Designing an antibody against a phage tail assembly protein

The surface this antibody covers is mostly a helical stretch at the C-terminal end of a phage tail assembly protein, where lysines sit beside exposed hydrophobic side chains, plus a loop from earlier in the chain. The binder is an Fv with a heavy chain (HC) and a light chain (LC). Every structure and binding effect here comes from computation, not from measurement.

Target: MSEKKQNKAMQVATSEAVDERVYTLSRPFSFEGKEYTELVLDFDSLSGGDLLSCESQLKTVTDANEFIPMKEISKPYLALVVARAAKVPVELIQNLPAKDFSKVTLRAQNFLLT

Starting design: VH: EVQLVESGGGLIQPGGSLRLSCAASGLTLRGNMLSWVRQAPGKGLEWVSVIIKGDRTFYADSVKGRFTISRDNSKNTLYLQMNSLRAEDTAVYYCARMNQPFDSWGQGTLVTVSS VL: DIQMTQSPSSLSASVGDRVTITCQASQDVEYGLNWYQQKPGKAPKLLIYDADDLQTGVPSRFSGSGSGTDFTFTISSLQPEDIATYYCQQFLGFPYTFGQGTRLEIK

This is the structural model for those sequences.
């Protein structure tokens, strides 16, 4: 297949399948009586105040003995940022299957490192 | 279209210094995590250094204290200052945005450290 | 530092074959693993990110699987243009590290 044909097919697939804010869960997930199939991760809507709020909340969801030298890779902090971006309780994020939890927190990590 | 173009490679004696440049277009360096990755002839890839948000920097142990990554946002250019060069620093040096799914690499610039 | 070990170091296969490359991390990296392709004389190119997500524009014959410490990269039907060296790379934390690479050749 020529490069042009491959690029054209790629563009059609990406325009139909990809919304960079949407994370599709590995399977339907129930939380507090609601079923979720995706999360809308709107990191770009977060303010500095949102991130400071996540820092304040970190003290309430982490072990008091935990030292966090780099919050941008700290799973507890990343979970709070994800929850804020998706407009869900952090408890929903904490209860995701391990695969989904890892992937959504990695997206938050990318946001914070850029 | 994102383009990263390295320059500044060449032949240098052990103990010498070189500064590599990576000129970027199609992206603004200020808002991106940027790395140097090197590849010795016939060998695999080795991550060297990164500059992230707030100009915080991290280095592989093999280059700490000898190499300094920096950027000039007004010129949209990434730099790698390499001091106290050794023969084992001989490699093609790539400038890269390794921020999946965002992935952009330059063509590389060859640094040869030889007597 | 997290060490990444690939197997095999090299392999030869025929066009149409299923090719499998494995990568083992020295400690748990979750899904924080990428697969790169590097053709001779060219810069590396990201194929698979986050262990099993296909990069935009990459043919569907490429796939990844695994988590934690054990990962697999698969080409379902090898094509002539797939001649390259393949690298796994962890990004759970700095320093980022690559596997030593797997050189793939056509018989």
């Amino acid at each position: 297949m020529s490069e042009k044909k491959q690029n054209k097919a790629m563009q059609v697939a990406t325009s139909e399948a990809v919304d960079e804010r949407v994370y599709t869960l590995s399977r339907p997930f129930s939380f507090e009586g609601k079923e979720y199939t995706e999360l809308v991760l709107d990191f770009d809507s977060l303010s500095g105040g949102d991130l400071l709020s996540c820092e304040s909340q970190l003290k309430t969801v982490t072990d008091a003995n935990e030292f966090i030298p780099m919050k941008e890779i700290s799973k507890p902090y990343l979970a709070l940022v994800v929850a804020r971006a998706a407009k869900v309780p952090v408890e929903l994020i904490q209860n995701l299957p391990a695969k989904d939890f890892s992937k959504v927190t990695l997206r938050a990590q990318n946001f914070l490192l850029t | 279209e994102v383009q990263l173009v390295e320059s500044g490679g060449g032949l240098i004696q052990p103990g010498g210094s070189l500064r590599l440049s990576c000129a970027a277009s199609g992206l603004t360096l200020r808002g991106n995590m940027l790395s140097w990755v090197r590849q010795a002839p016939g060998k695999g890839l080795e991550w060297v250094s990164v500059i992230i948000k707030g100009d915080r920097t991290f280095y592989a142990d093999s280059v700490k204290g000898r190499f300094t990554i920096s950027r000039d946002n007004s010129k949209n250019t990434l730099y790698l200052q390499m001091n106290s060069l050794r023969a084992e620093d001989t490699a093609v040096y790539y400038c890269a945005r390794m921020n999946q799914p965002f992935d952009s690499w330059g063509q590389g610039t060859l640094v040869t450290v030889s007597s | 530092d997290i060490q990444m070990t690939q197997s095999p170091s090299s392999l030869s296969a025929s066009v149409g074959d299923r090719v499998t490359i494995t990568c083992q991390a020295s400690q748990d990296v979750e899904y924080g693993l990428n697969w790169y392709q590097q053709k001779p004389g060219k810069a590396p190119k990201l194929l698979i990110y986050d262990a099993d997500d296909l990069q935009t524009g990459v043919p569907s014959r490429f796939s990844g699987s695994g988590s934690g410490t054990d990962f697999t990269f698969t080409i379902s039907s090898l094509q002539p243009e797939d001649i390259a060296t393949y690298y796994c790379q962890q990004f759970l934390g700095f320093p980022y590290t690559f596997g030593q690479g797997t050189r793939l050749e056509i018989k």

Numbering runs sequentially along each chain, without an antibody numbering scheme. Binder residues carry HC or LC, and unprefixed residues belong to the target.

At the start, the light chain faces K75, K99 and K103 with acidic side chains, while the heavy chain reaches N110, L113, T114 and the loop residues M70 and E72. Each trial edits the parent sequence, meaning the best design so far, and is compared with it.

Trial 1 combines HC R56T with LC G32I, and is a much poorer predicted binder. HC R56, in CDR-H2, has a salt bridge to E72 that threonine cannot make. LC G32, in CDR-L1, only grazes L106, and isoleucine may be too bulky there. The complex cannot be placed reliably, so both explanations are guesses.

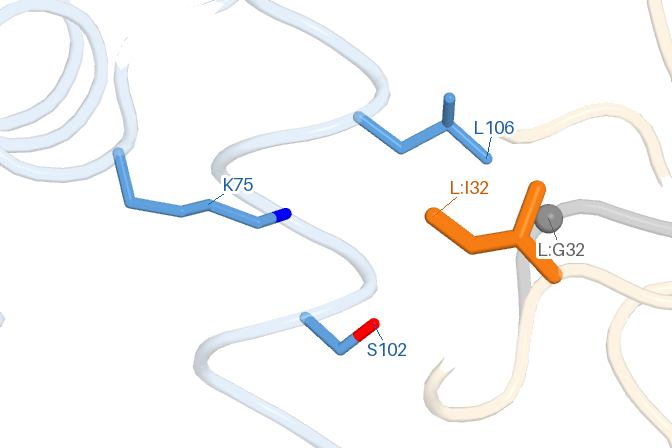
LC G32I near K75, S102 and L106, with the old side chain gray, the new one orange and target residues blue. Here and below, any dashes link polar atoms that lie close in one sampled model; only those that persist from model to model count as bonds in the text.

Trial 2 makes HC G31W and LC F94P, and ranks worse. The tryptophan in CDR-H1 brushes T114 just as the glycine does. Proline in CDR-L3 gives up the phenylalanine's packing on M70, and LC F91 leaves L106. Lost hydrophobic contact is a plausible cost, though the edits cannot be separated.

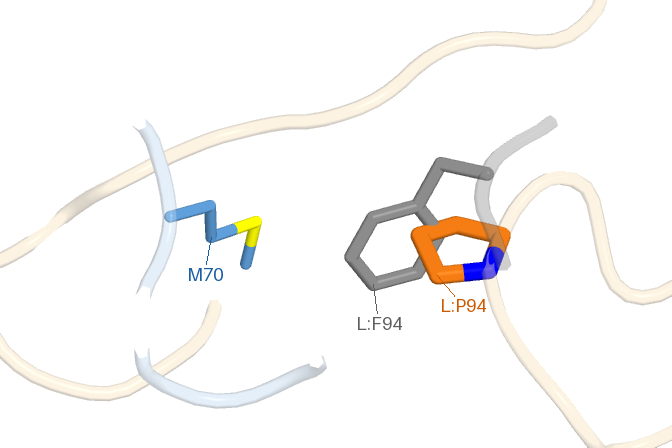
LC F94P beside M70.

In trial 3, LC Y31L is predicted to weaken binding. Leucine lies against the same K99, S102 and K103 as this CDR-L1 tyrosine. The likely difference is shape: a flat aromatic ring can cover the lysines' long carbon chains better than a small branched group.

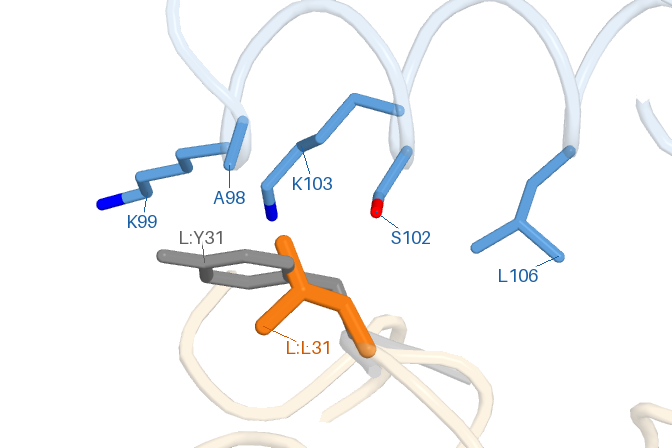
LC Y31L with A98, K99, S102, K103 and L106.

With HC F58L and LC D52V in trial 4, the modelled interaction gets far weaker. In the parent sequence, HC F58 of CDR-H2 rests on M70, and LC D52 of CDR-L2 forms salt bridges with K99 and K103. One edit removes a ring and the other a charge, and no dependable binding geometry emerges.

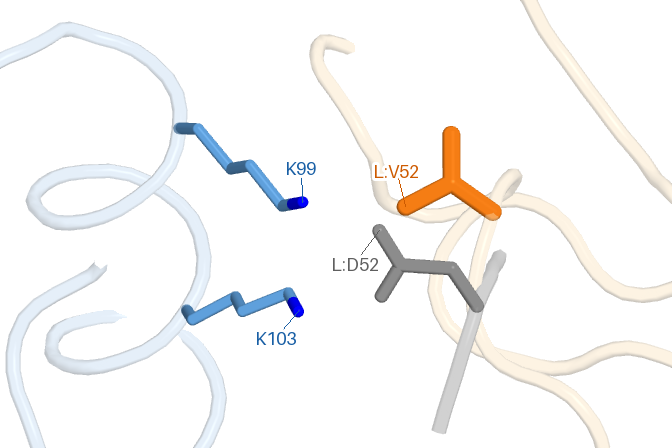
LC D52V next to K99 and K103.

Trial 5 pairs HC Q100F with LC Y31E, which is expected to hurt badly. HC Q100, in CDR-H3, has a backbone hydrogen bond to N110. Glutamate might seem a match for the lysines around LC Y31, but it sacrifices the ring. The predicted arrangement is too uncertain to show which edit matters.

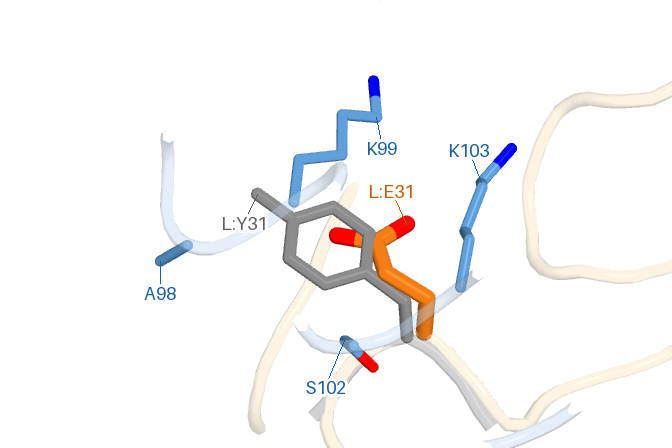
LC Y31E with A98, K99, S102 and K103.

Trial 6, LC Y31S with LC T56F, ranks far worse. Again the model finds no convincing complex. LC T56, in CDR-L2, has no lasting target contact to lose, so suspicion falls on the serine, which is too small to cover K99, S102 and K103. The pairing leaves that unproven.

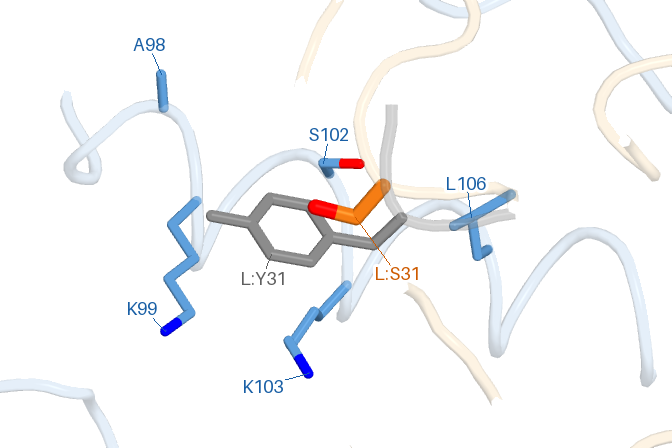
LC Y31S with A98, K99, S102, K103 and L106.

Trial 7 introduces HC L29R and is a better predicted binder. Neither side chain at this CDR-H1 position touches the target consistently, although HC N99 shifts from N110 to T114. These contacts do not explain the gain. The edit joins the parent sequence.

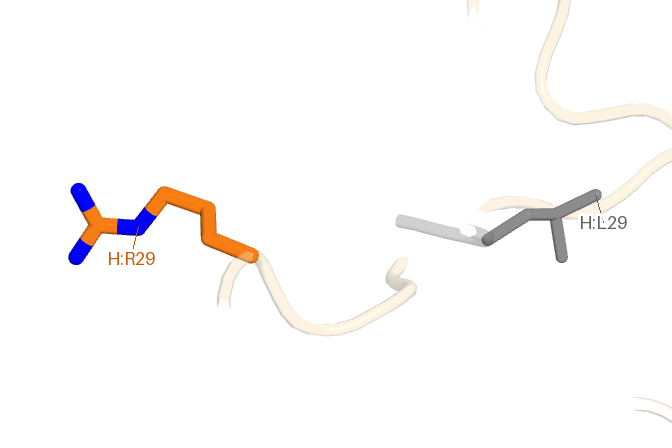
HC L29R, with the old binder laid onto the new pose and no target residue close enough to draw.

In trial 8, LC D52G is predicted to weaken binding sharply. Glycine cannot form the salt bridges to K99 and K103, and the antibody no longer settles into a credible position. This edit stands alone, so the aspartate evidently matters, probably because one carboxylate engages both lysines. Its loss could account for trial 4 too.

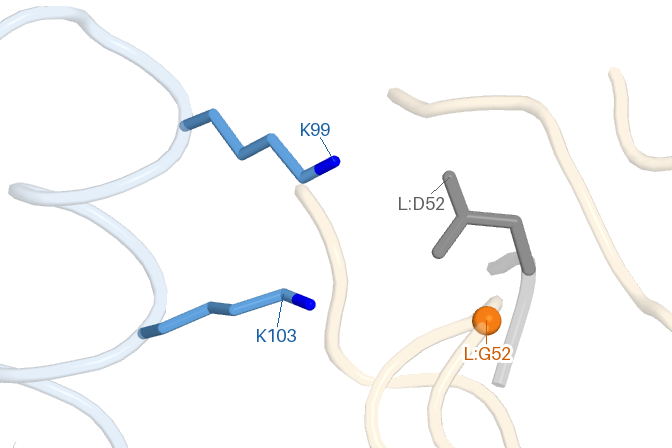
LC D52G next to K99 and K103.

Trial 9 makes HC Q100R and LC D53I, and the modelled interaction gets much weaker. The arginine keeps the backbone hydrogen bond to N110 and packs against it, but brings positive charge close to R107. Isoleucine in CDR-L2 reduces a salt bridge with K103 to a glancing touch. Both changes look ill suited to a basic helix.

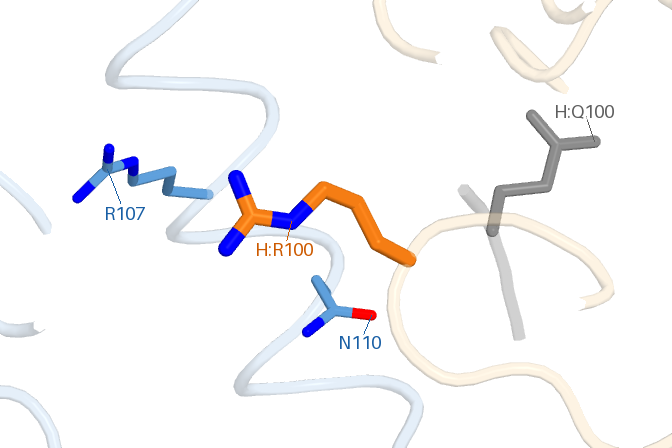
HC Q100R with R107 and N110.

HC G31N and HC I52V, together in trial 10, are expected to hurt. Asparagine packs on T114, which glycine hardly reaches, and valine in CDR-H2 still meets L113. Nothing obvious is lost, so the contacts leave the drop unexplained, though the shorter valine may fit less snugly.

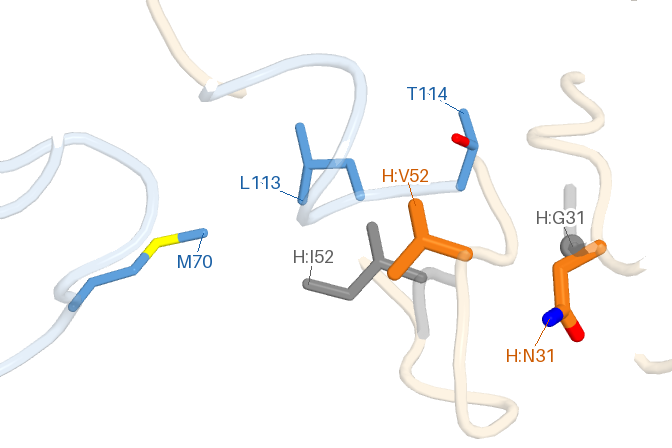
HC I52V and HC G31N with M70, L113 and T114.

Trial 11 combines HC P101Q with LC Y31W and is predicted to strengthen binding. Tryptophan loses a backbone hydrogen bond to S102 but extends the packing on K99, S102 and K103 to A98, consistent with this site favoring a broad ring. In CDR-H3, glutamine lightly touches E20 and R107 where proline has no stable contact, and neighboring HC Q100 now packs on R107 and N110. Either edit could be responsible, and both enter the parent sequence.

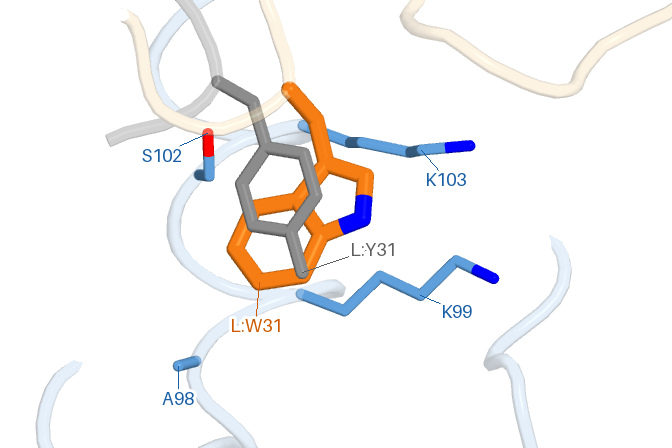
LC Y31W with A98, K99, S102 and K103.

Trial 12, HC K53D, is a poorer predicted binder. This CDR-H2 position keeps its backbone-to-backbone hydrogen bond with L113 and its contact with T114, but stops packing on L113. Aspartate probably lacks the reach of lysine's carbon chain. HC F58 also comes away from M70.

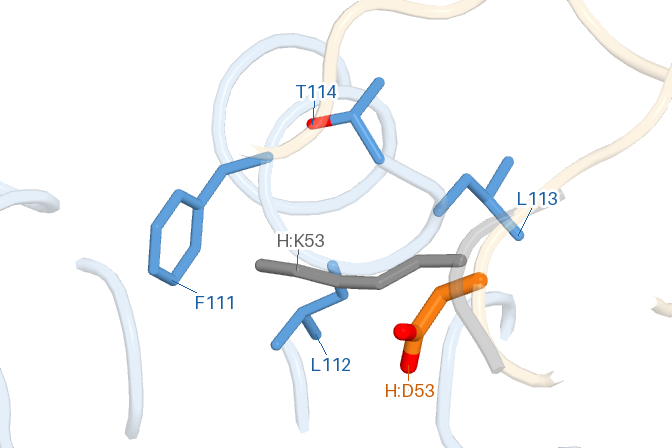
HC K53D with F111, L112, L113 and T114.

Trial 13 makes HC Q100F by itself and ranks worse. Phenylalanine lies on L106, R107 and N110, as glutamine does, and HC N99 even gains a hydrogen bond to N110 and LC D50 a salt bridge to R107. The contacts offer no clear cause, but a polar side chain may better suit this partly polar patch.

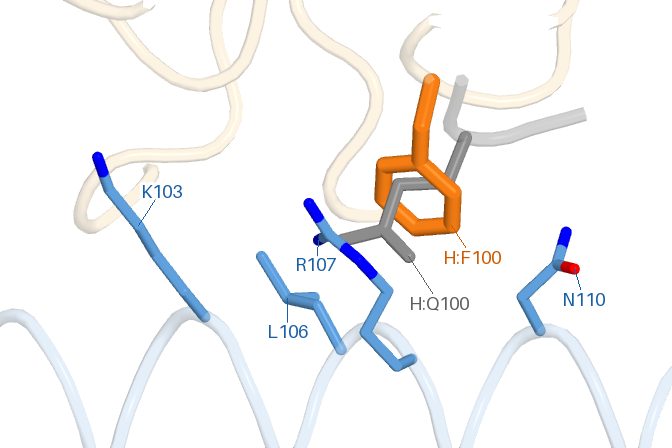
HC Q100F with K103, L106, R107 and N110.

In trial 14, HC F102Y leaves predicted binding about the same. Neither ring at this CDR-H3 position holds a contact with the target, so the added hydroxyl appears to have nothing to do there. The edit is not kept.

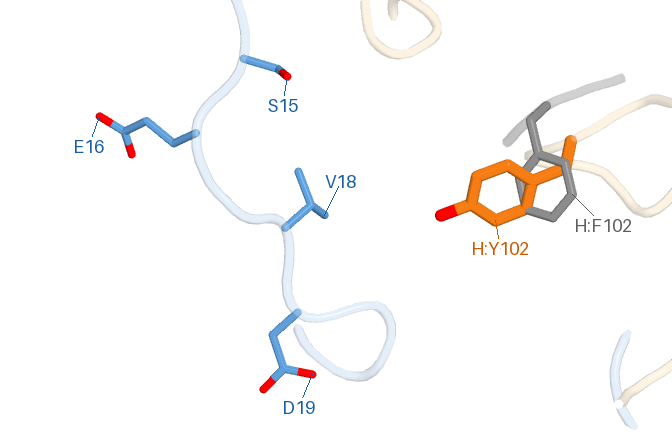
HC F102Y with S15, E16, V18 and D19.

Trial 15 makes HC R56E, and the modelled interaction is essentially unchanged. The salt bridge to E72 disappears and glutamate finds no replacement. That bridge therefore seems dispensable, which hints that LC G32I causes the trouble in trial 1, although threonine is never tested alone. The parent sequence retains its arginine.

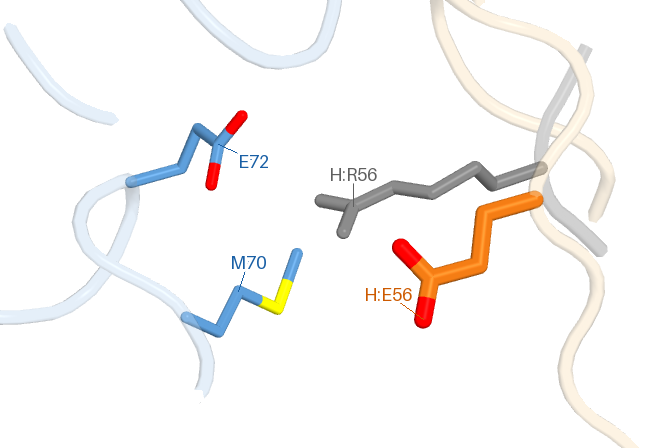
HC R56E with M70 and E72.

The best design is the one from trial 11, carrying HC L29R, HC P101Q and LC Y31W. It is a far better predicted binder than the start, with a confidently modelled interface. In its final model, HC R29 and HC R30 both form salt bridges with D44. The HC R29 bridge is not evident in trial 7, so it is only a possible reason for that gain.

Final design: VH: EVQLVESGGGLIQPGGSLRLSCAASGLTRRGNMLSWVRQAPGKGLEWVSVIIKGDRTFYADSVKGRFTISRDNSKNTLYLQMNSLRAEDTAVYYCARMNQQFDSWGQGTLVTVSS VL: DIQMTQSPSSLSASVGDRVTITCQASQDVEWGLNWYQQKPGKAPKLLIYDADDLQTGVPSRFSGSGSGTDFTFTISSLQPEDIATYYCQQFLGFPYTFGQGTRLEIK

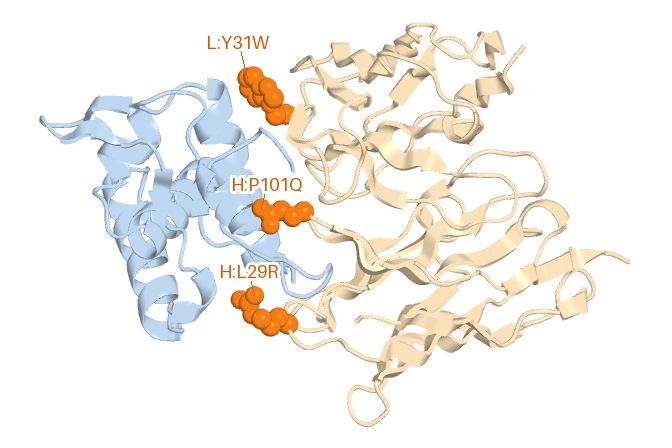
The final complex, with the target pale blue, the binder pale orange and side chains that differ from the start as orange spheres.

The predictions favor a binder that meets K99 and K103 with both charge and shape. Aspartate at LC 52 has the clearest support, with LC D53 and LC E30 supplying further salt bridges to K103 and K75. A large aromatic at LC 31 covers A98, K99, S102 and K103. On the heavy chain, the models favor glutamine at HC 100 against L106, R107 and N110, arginine at HC 29, and a long side chain at HC 53, which packs on L113 alongside HC M33 and HC I52.

The changes to avoid are stripping acids from CDR-L2, losing the ring at LC 31, and putting aspartate at HC 53 or phenylalanine at HC 100. Positive charge beside R107 and bulk at LC 32 are suspect on paired evidence only. HC 56 and HC 102 each tolerate a substitution with little predicted effect.